Scientist: A tryptophan on a strand of the target, beside an isoleucine and a methionine, marks this site. The target is the minor tail protein of Klausavirus, or possibly one domain of it, and the binder is a nanobody.

Target: MKAKREPRTFDFRETYWGHNFSVHGVPTKKNPGKWKRGKFTGWTISTPRPQPGDRMIWQTKLGHIVAKITHVDPYRDPQDMAKVKGRILERVRE

Starting design: DVQLQASGGGSVQAGGSLRLSCVASQNVDTFEWTGWYRQVPGSQRERVALIFRGKPQYAGSVEGRFTISRDNAKNSIYLQMNNLKPEDSAVYYCRAFLSDPYWGQGTQVTVSS

Modelled complex:
Amino acid sequence: MKAKREPRTFDFRETYWGHNFSVHGVPTKKNPGKWKRGKFTGWTISTPRPQPGDRMIWQTKLGHIVAKITHVDPYRDPQDMAKVKGRILERVRE
Amino acid sequence: DVQLQASGGGSVQAGGSLRLSCVASQNVDTFEWTGWYRQVPGSQRERVALIFRGKPQYAGSVEGRFTISRDNAKNSIYLQMNNLKPEDSAVYYCRAFLSDPYWGQGTQVTVSS
């Protein structure tokens, strides 16, 4: 019987020791509005590490984004950093 | 590719100080983050200090004793280690991230009681 993991929410609107995230995927001329397609890429240095199914929140210029992680690719040695990908669930203006 | 060369390790008595240096092959302001890690035999490398978006962050075990900094003119990242303790003995590695992570070679720090 496999244990069922409950999703966690990682709030990166502030960053500090063991809790860092940076979003990648700045739109290019060829793909303006990549953010509008509801996907992101980025990287974390976070303990515990976010996993697929978890949610993330990060600060934007006009508010924040709530997103779901779909893929995590840990960097090797040590595995404290990971590339993350996912989809945007909500864009909140503040 | 980014190349990193760490140096400045050595042997000191407890309570002493050392300054580690890491020379990069490019401007250190371009890195998304930089940091120092350390490793004792039989353990994984552990983060000691990092600069993320210009903000220094420290492991609790070294906060107040170690200071990470950078100097763009010298393409260098530093770790000033004060009030050293025997448990700080380790091989120290600098690390930088620019699209991918990069490691420097290790430099040994040995602190005698």

How do they meet?

Colleague: All the structures and binding outcomes here are computed, not measured. Numbering runs sequentially along each chain, without an antibody scheme. That tryptophan, W43, forms a hydrophobic patch with I45 and M81, which the nanobody covers with CDR1 and CDR3. CDR2 follows the target from T15 to S22, while framework arginines reach its D77 and D80.

Scientist: Taking substitutions as the binder's and comparing each round with the working design, the best so far, what do Q57Y in CDR2 and R95Y and D100W in CDR3 do?

Colleague: Together they are predicted to weaken binding. Q57 hydrogen-bonds to the target's N20 and W17 backbone. Tyrosine stays against Y16 and W17 but bonds to T15 instead, perhaps a poor exchange. Y95 settles against the target's P78, and W100 only grazes its Y75.

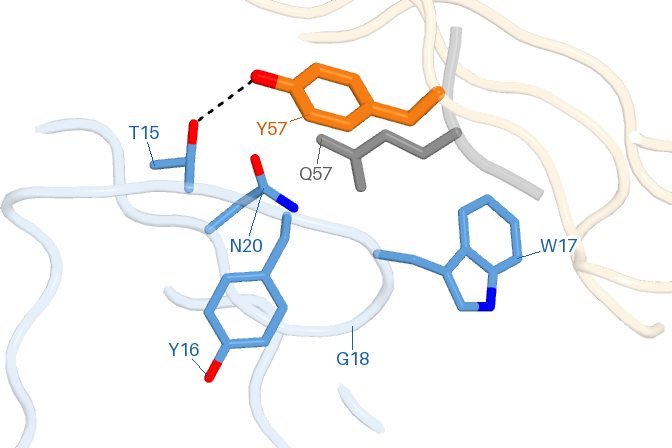
Q57Y beside target T15, Y16, W17 and N20, with the old side chain gray, the new one orange and target residues blue. Dashes in these pictures mark polar contacts in a single prediction; the text goes by what most predictions agree on, which may be fewer bonds.

Scientist: And Y58F in CDR2?

Colleague: Predicted affinity is about unchanged, so the starting design stays. Either ring only brushes the target's W17, suggesting the hydroxyl adds little.

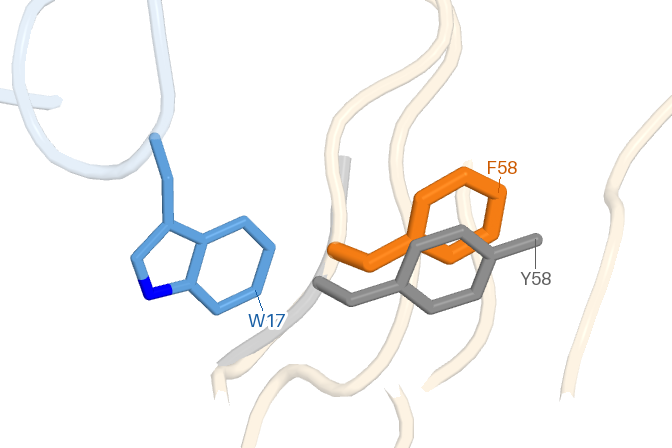
Y58F near target W17.

Scientist: What about W33F in CDR1?

Colleague: It is expected to enhance affinity, and joins the working design. Phenylalanine covers the target's W43, I45 and M81 just as tryptophan does. Both suit a hydrophobic patch, and the contacts don't explain the gain.

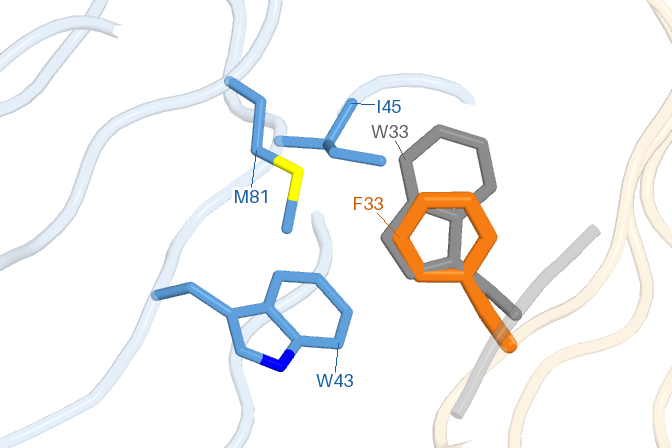
W33F against target W43, I45 and M81.

Scientist: Next is F33D, with R53V and A59K in CDR2.

Colleague: That variant is far less likely to bind, by the model. Aspartate loses the ring's hold on the target's W43, I45 and M81, plausibly because charge is costly to bury there. V53 gives up a faint touch on the target's F21 and S22, while K59 still meets its W17.

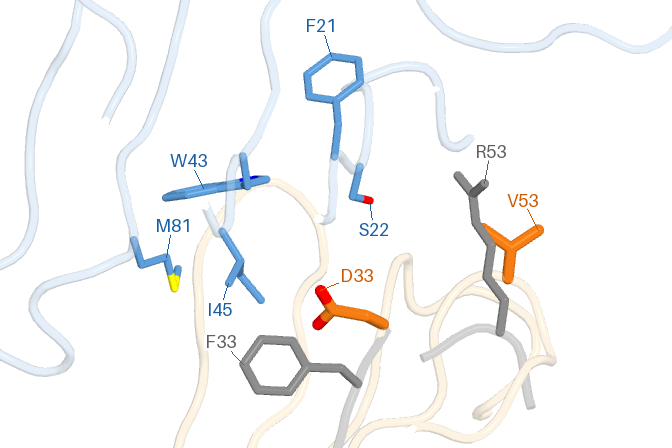
F33D and R53V with target F21, S22, W43, I45 and M81.

Scientist: How do F52D, K55R and Q57E fare, all in CDR2?

Colleague: They are expected to reduce affinity sharply, and the complex can't be placed reliably. In the working design, F52 lies across the target's T15, N20, F21, S22 and W43, while K55 hardly reaches T15. Glutamate lacks the hydrogen-bond donor of Q57's amide, and adding two acids here may be unfavorable.

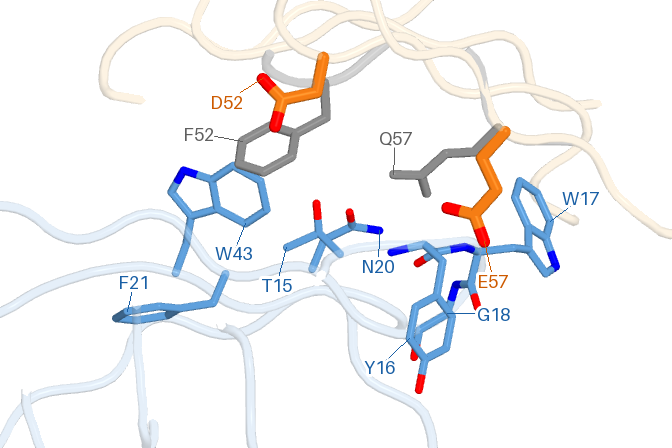
F52D and Q57E laid onto the earlier design's pose, near target W17, N20, F21 and W43.

Scientist: What follows from E32D in CDR1, with R95K and P101L in CDR3?

Colleague: Binding is predicted to weaken. E32 hydrogen-bonds to the target's S22, H24 and W43, and aspartate, one carbon shorter, seems to fall short. Lysine drops R95's salt bridge to the target's D80, and leucine loosens P101's contact with its Y75. Any of these could contribute.

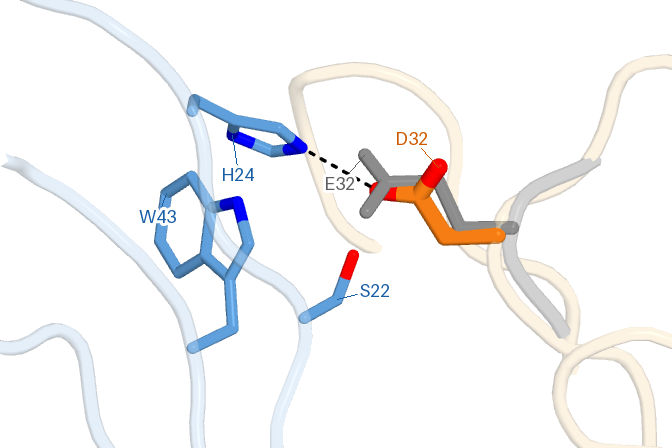
E32D near target S22, H24 and W43.

Scientist: Suppose we take E32N, F52V and K55R.

Colleague: By the model, that design is less likely to bind. N32 loses the glutamate's hydrogen bonds and just skims the target's H24. Valine keeps only W43 from the broad surface under F52, and R55 finds no lasting partner. The shorter side chains at 32 and 52 probably leave too much untouched.

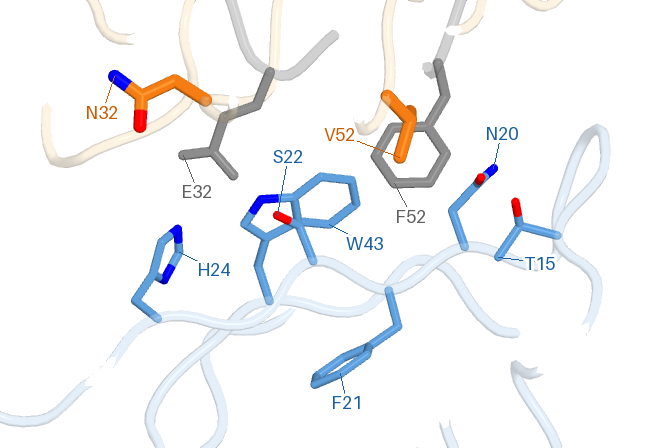
F52V and E32N with target N20, F21, S22, H24 and W43.

Scientist: And Q57S, Y58V and A59F, side by side in CDR2?

Colleague: Predicted binding weakens greatly, with no dependable arrangement of the complex. Serine may be too short for Q57's hydrogen bonds. A59 already sits against the target's W17, so phenylalanine might crowd it, while Y58 has little contact to lose.

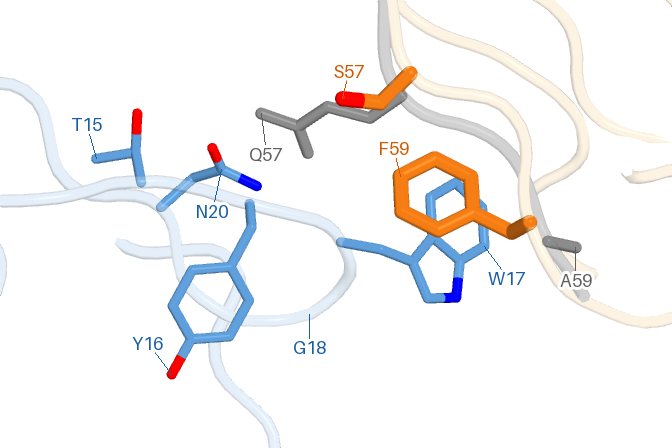
Q57S and A59F laid onto the earlier design's pose, beside target Y16, W17 and N20.

Scientist: What does F52N do alone?

Colleague: It leaves expected affinity about the same, so the working design keeps F52. Asparagine covers less surface, but still touches the target's W43 and hydrogen-bonds to N20 and the F21 backbone. Those bonds seem to offset the lost ring, even though the binder's E32 lets go of the target's H24 and W43 as bonding partners.

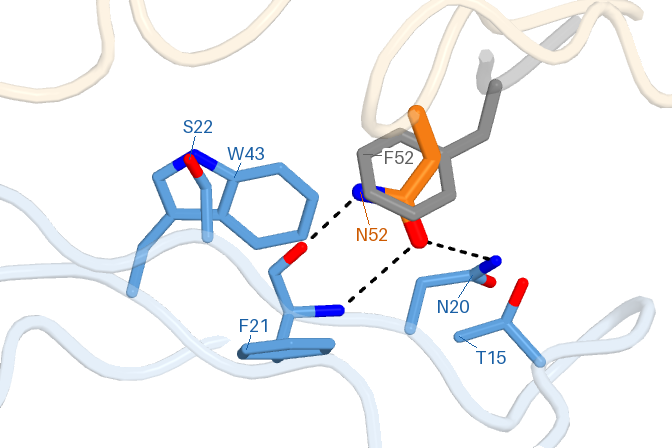
F52N with target N20, F21 and W43.

Scientist: Then F52P, with D100Y and P101H in CDR3?

Colleague: A large reduction in affinity is expected, and the binder's position becomes uncertain. Proline offers neither F52's broad face nor asparagine's hydrogen bonds, and may distort CDR2. The other substitutions alter residues beside the target's Y75, so the cause isn't isolated.

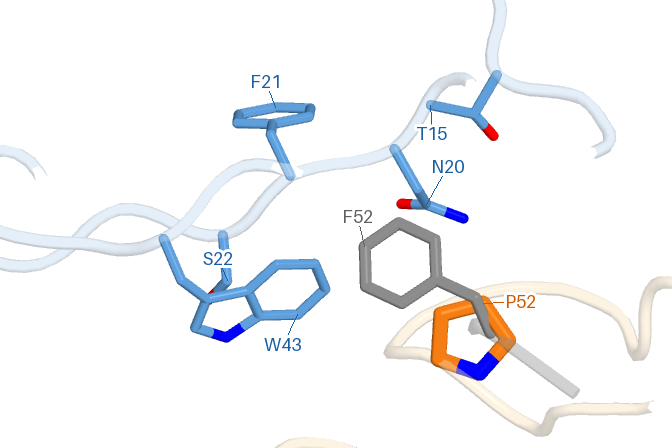
F52P near target T15, N20, F21, S22 and W43.

Scientist: How about A59W, with F97A and P101W in CDR3?

Colleague: The model makes this much less likely to bind and offers no trustworthy placement. F97 rests on the target's W43, Y75 and M81, where alanine would presumably leave a gap. The new tryptophans may also crowd the target's W17 and Y75, which small residues touch in the working design.

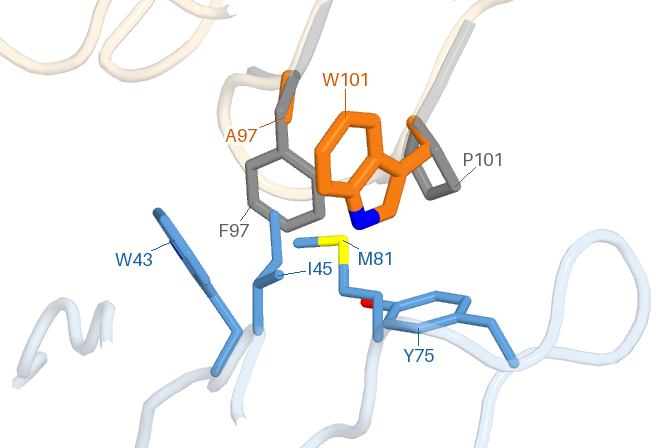
P101W and F97A laid onto the earlier design's pose, near target W43, Y75 and M81.

Scientist: What happens with E32A, Q57I and A59L?

Colleague: They are predicted to weaken binding severely, again without a reliable structure. Alanine and isoleucine side chains cannot hydrogen-bond, which would remove E32's links to the target's S22, H24 and W43, and Q57's to W17 and N20. Leucine also adds bulk beside W17.

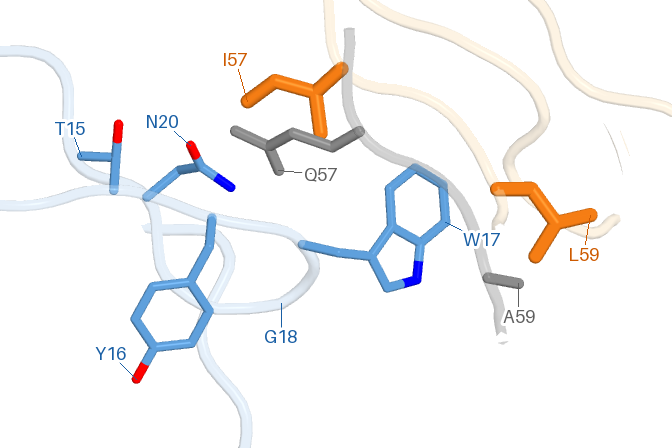
Q57I and A59L near target Y16, W17 and N20.

Scientist: Now D29Y in CDR1, with F97W and P101L?

Colleague: These are expected to enhance affinity, and all three enter the working design. W97 keeps the target's W43 and M81 and trades Y75 for H24. L101 extends beyond proline's Y75 contact to P78 and M81, so fuller hydrophobic coverage may help. The binder's R95 switches its salt bridge from D80 to D77, and its D100 bonds to Y75. Position 29 makes no persistent contact either way.

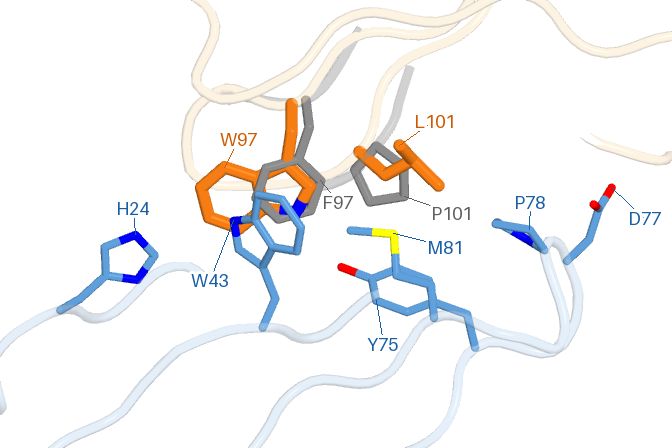
F97W and P101L with target H24, W43, Y75, P78 and M81.

Scientist: What of L50V and Y58R in CDR2, plus W97F?

Colleague: Predicted binding is far weaker. Yet F97 touches the same target residues as W97, and positions 50 and 58 stay marginal near the target's W17. The binder's R95 loses its bridge to D77 and its F33 slips off M81, but the contacts hardly explain so large a drop.

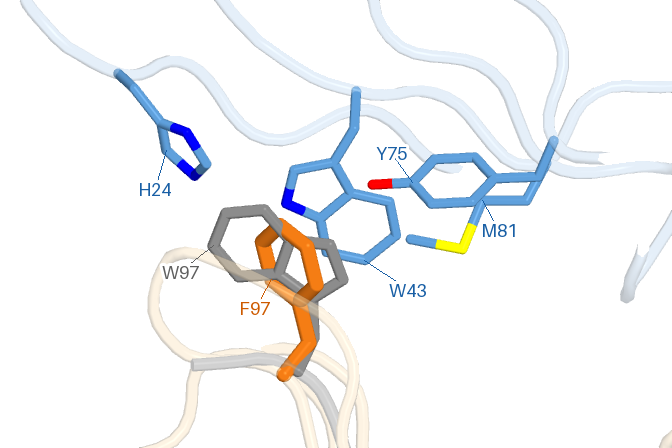
W97F against target H24, W43, Y75 and M81.

Scientist: And F33W and Y58F, with S99D in CDR3?

Colleague: This combination is more likely to bind, by the model, and becomes the working design. W33 covers the same hydrophobic patch, F58 still only brushes the target's W17, and position 99 has no stable contact before or after. The binder's K55 gains a hydrogen bond to the target's T15 backbone, and its Q44 meets Q79. No single substitution earns the credit, and the better ring at 33 may depend on its surroundings.

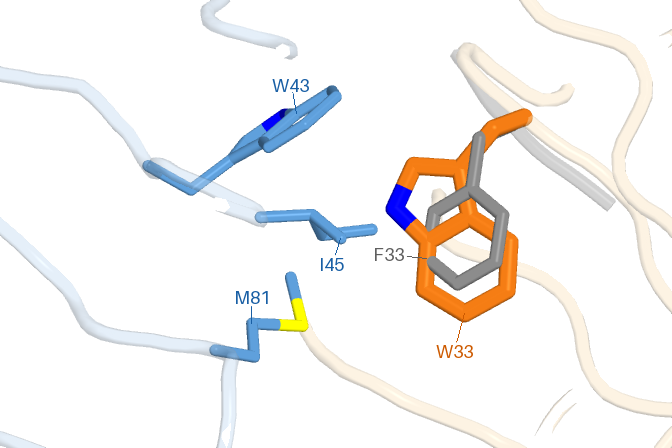
F33W against target W43, I45 and M81.

Scientist: Where do W33F, K55R and Q57F lead?

Colleague: They are expected to reduce affinity. F57 lies against the target's Y16 and W17 but cannot make glutamine's hydrogen bonds. R55 loses the bond to its T15 backbone, and F33 leaves its I45. The missing polar links are a plausible cause.

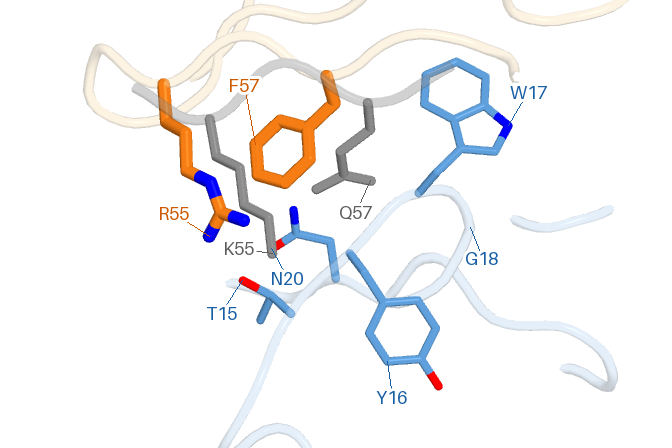
Q57F and K55R beside target T15, Y16, W17 and N20.

Scientist: What about T30L, E32Y and W33F, all in CDR1?

Colleague: The prediction is much weaker binding. Tyrosine gives up E32's hydrogen bonds and only skirts the target's S22, V23 and H24, while F33 loses W43. Position 30 stays out of steady contact. Since a longer residue at 32 also misses those bonds, length alone seems insufficient.

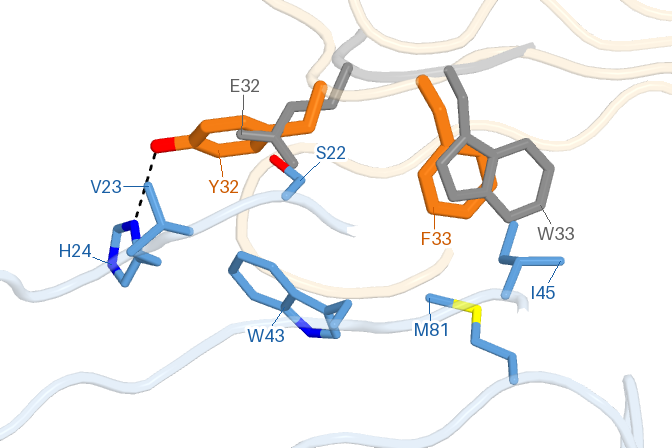
E32Y and W33F with target S22, H24, W43, I45 and M81.

Scientist: And W33F, F52N and W97F together?

Colleague: They make the nanobody less likely to bind, by the model. F33 keeps the patch, and N52 again replaces ring contacts with bonds to the target's N20 and F21 backbone. But F97 loses W97's hold on the target's W43, Y75 and M81. Shrinking three rings around W43 at once may leave it too loosely enclosed.

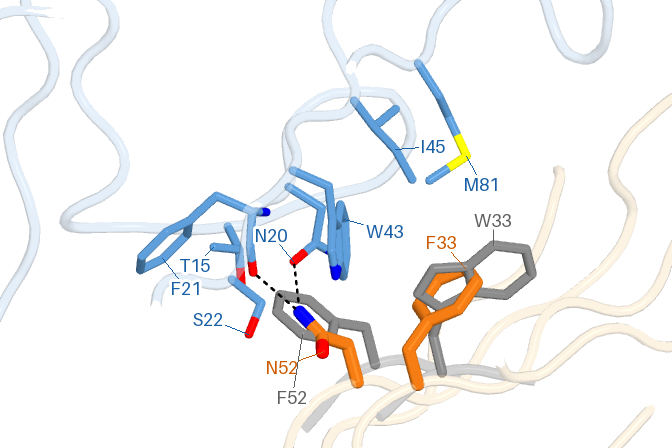
F52N and W33F with target N20, F21, W43, I45 and M81.

Scientist: Which design comes out best overall?

Colleague: The one carrying D29Y, Y58F, F97W, S99D and P101L, with W33 restored. It is predicted to bind far more strongly than the starting design, and its interface is modelled with confidence.

Final design: DVQLQASGGGSVQAGGSLRLSCVASQNVYTFEWTGWYRQVPGSQRERVALIFRGKPQFAGSVEGRFTISRDNAKNSIYLQMNNLKPEDSAVYYCRAWLDDLYWGQGTQVTVSS

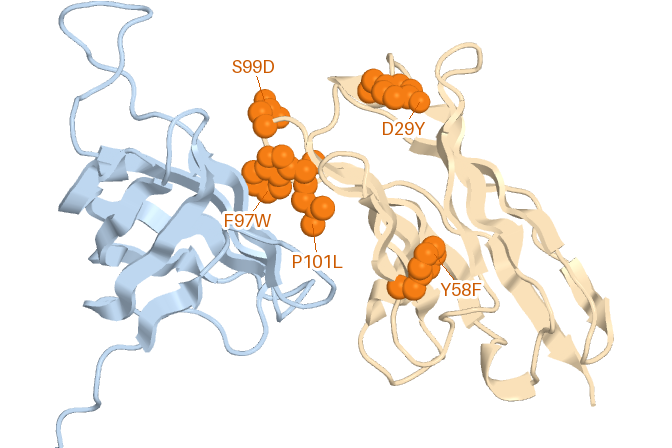
The final complex, with the target pale blue, the binder pale orange and side chains that differ from the start as orange spheres.

Scientist: So what does this target want from a binder?

Colleague: The predictions favor aromatic side chains at binder positions 33 and 97, over the target's W43, I45 and M81 patch. Either phenylalanine or tryptophan can serve at 33, and the best design has tryptophan at both. Position 52 takes phenylalanine, or asparagine in at least one setting.

Around that core, they favor glutamate at 32 for the target's S22, H24 and W43, glutamine at 57 for its W17 backbone and N20, and a small residue at 59. On the other flank, the best design sets R45 and R95 against the target's D77, R47 against D80, and D100 and L101 beside Y75, with D100 also pairing with K83.

They disfavor designs that put an acid at 33 or 52, alanine at 97 or bulk at 59, or that replace E32 or Q57. Those warnings come from combined substitutions, so each individual cause remains an inference.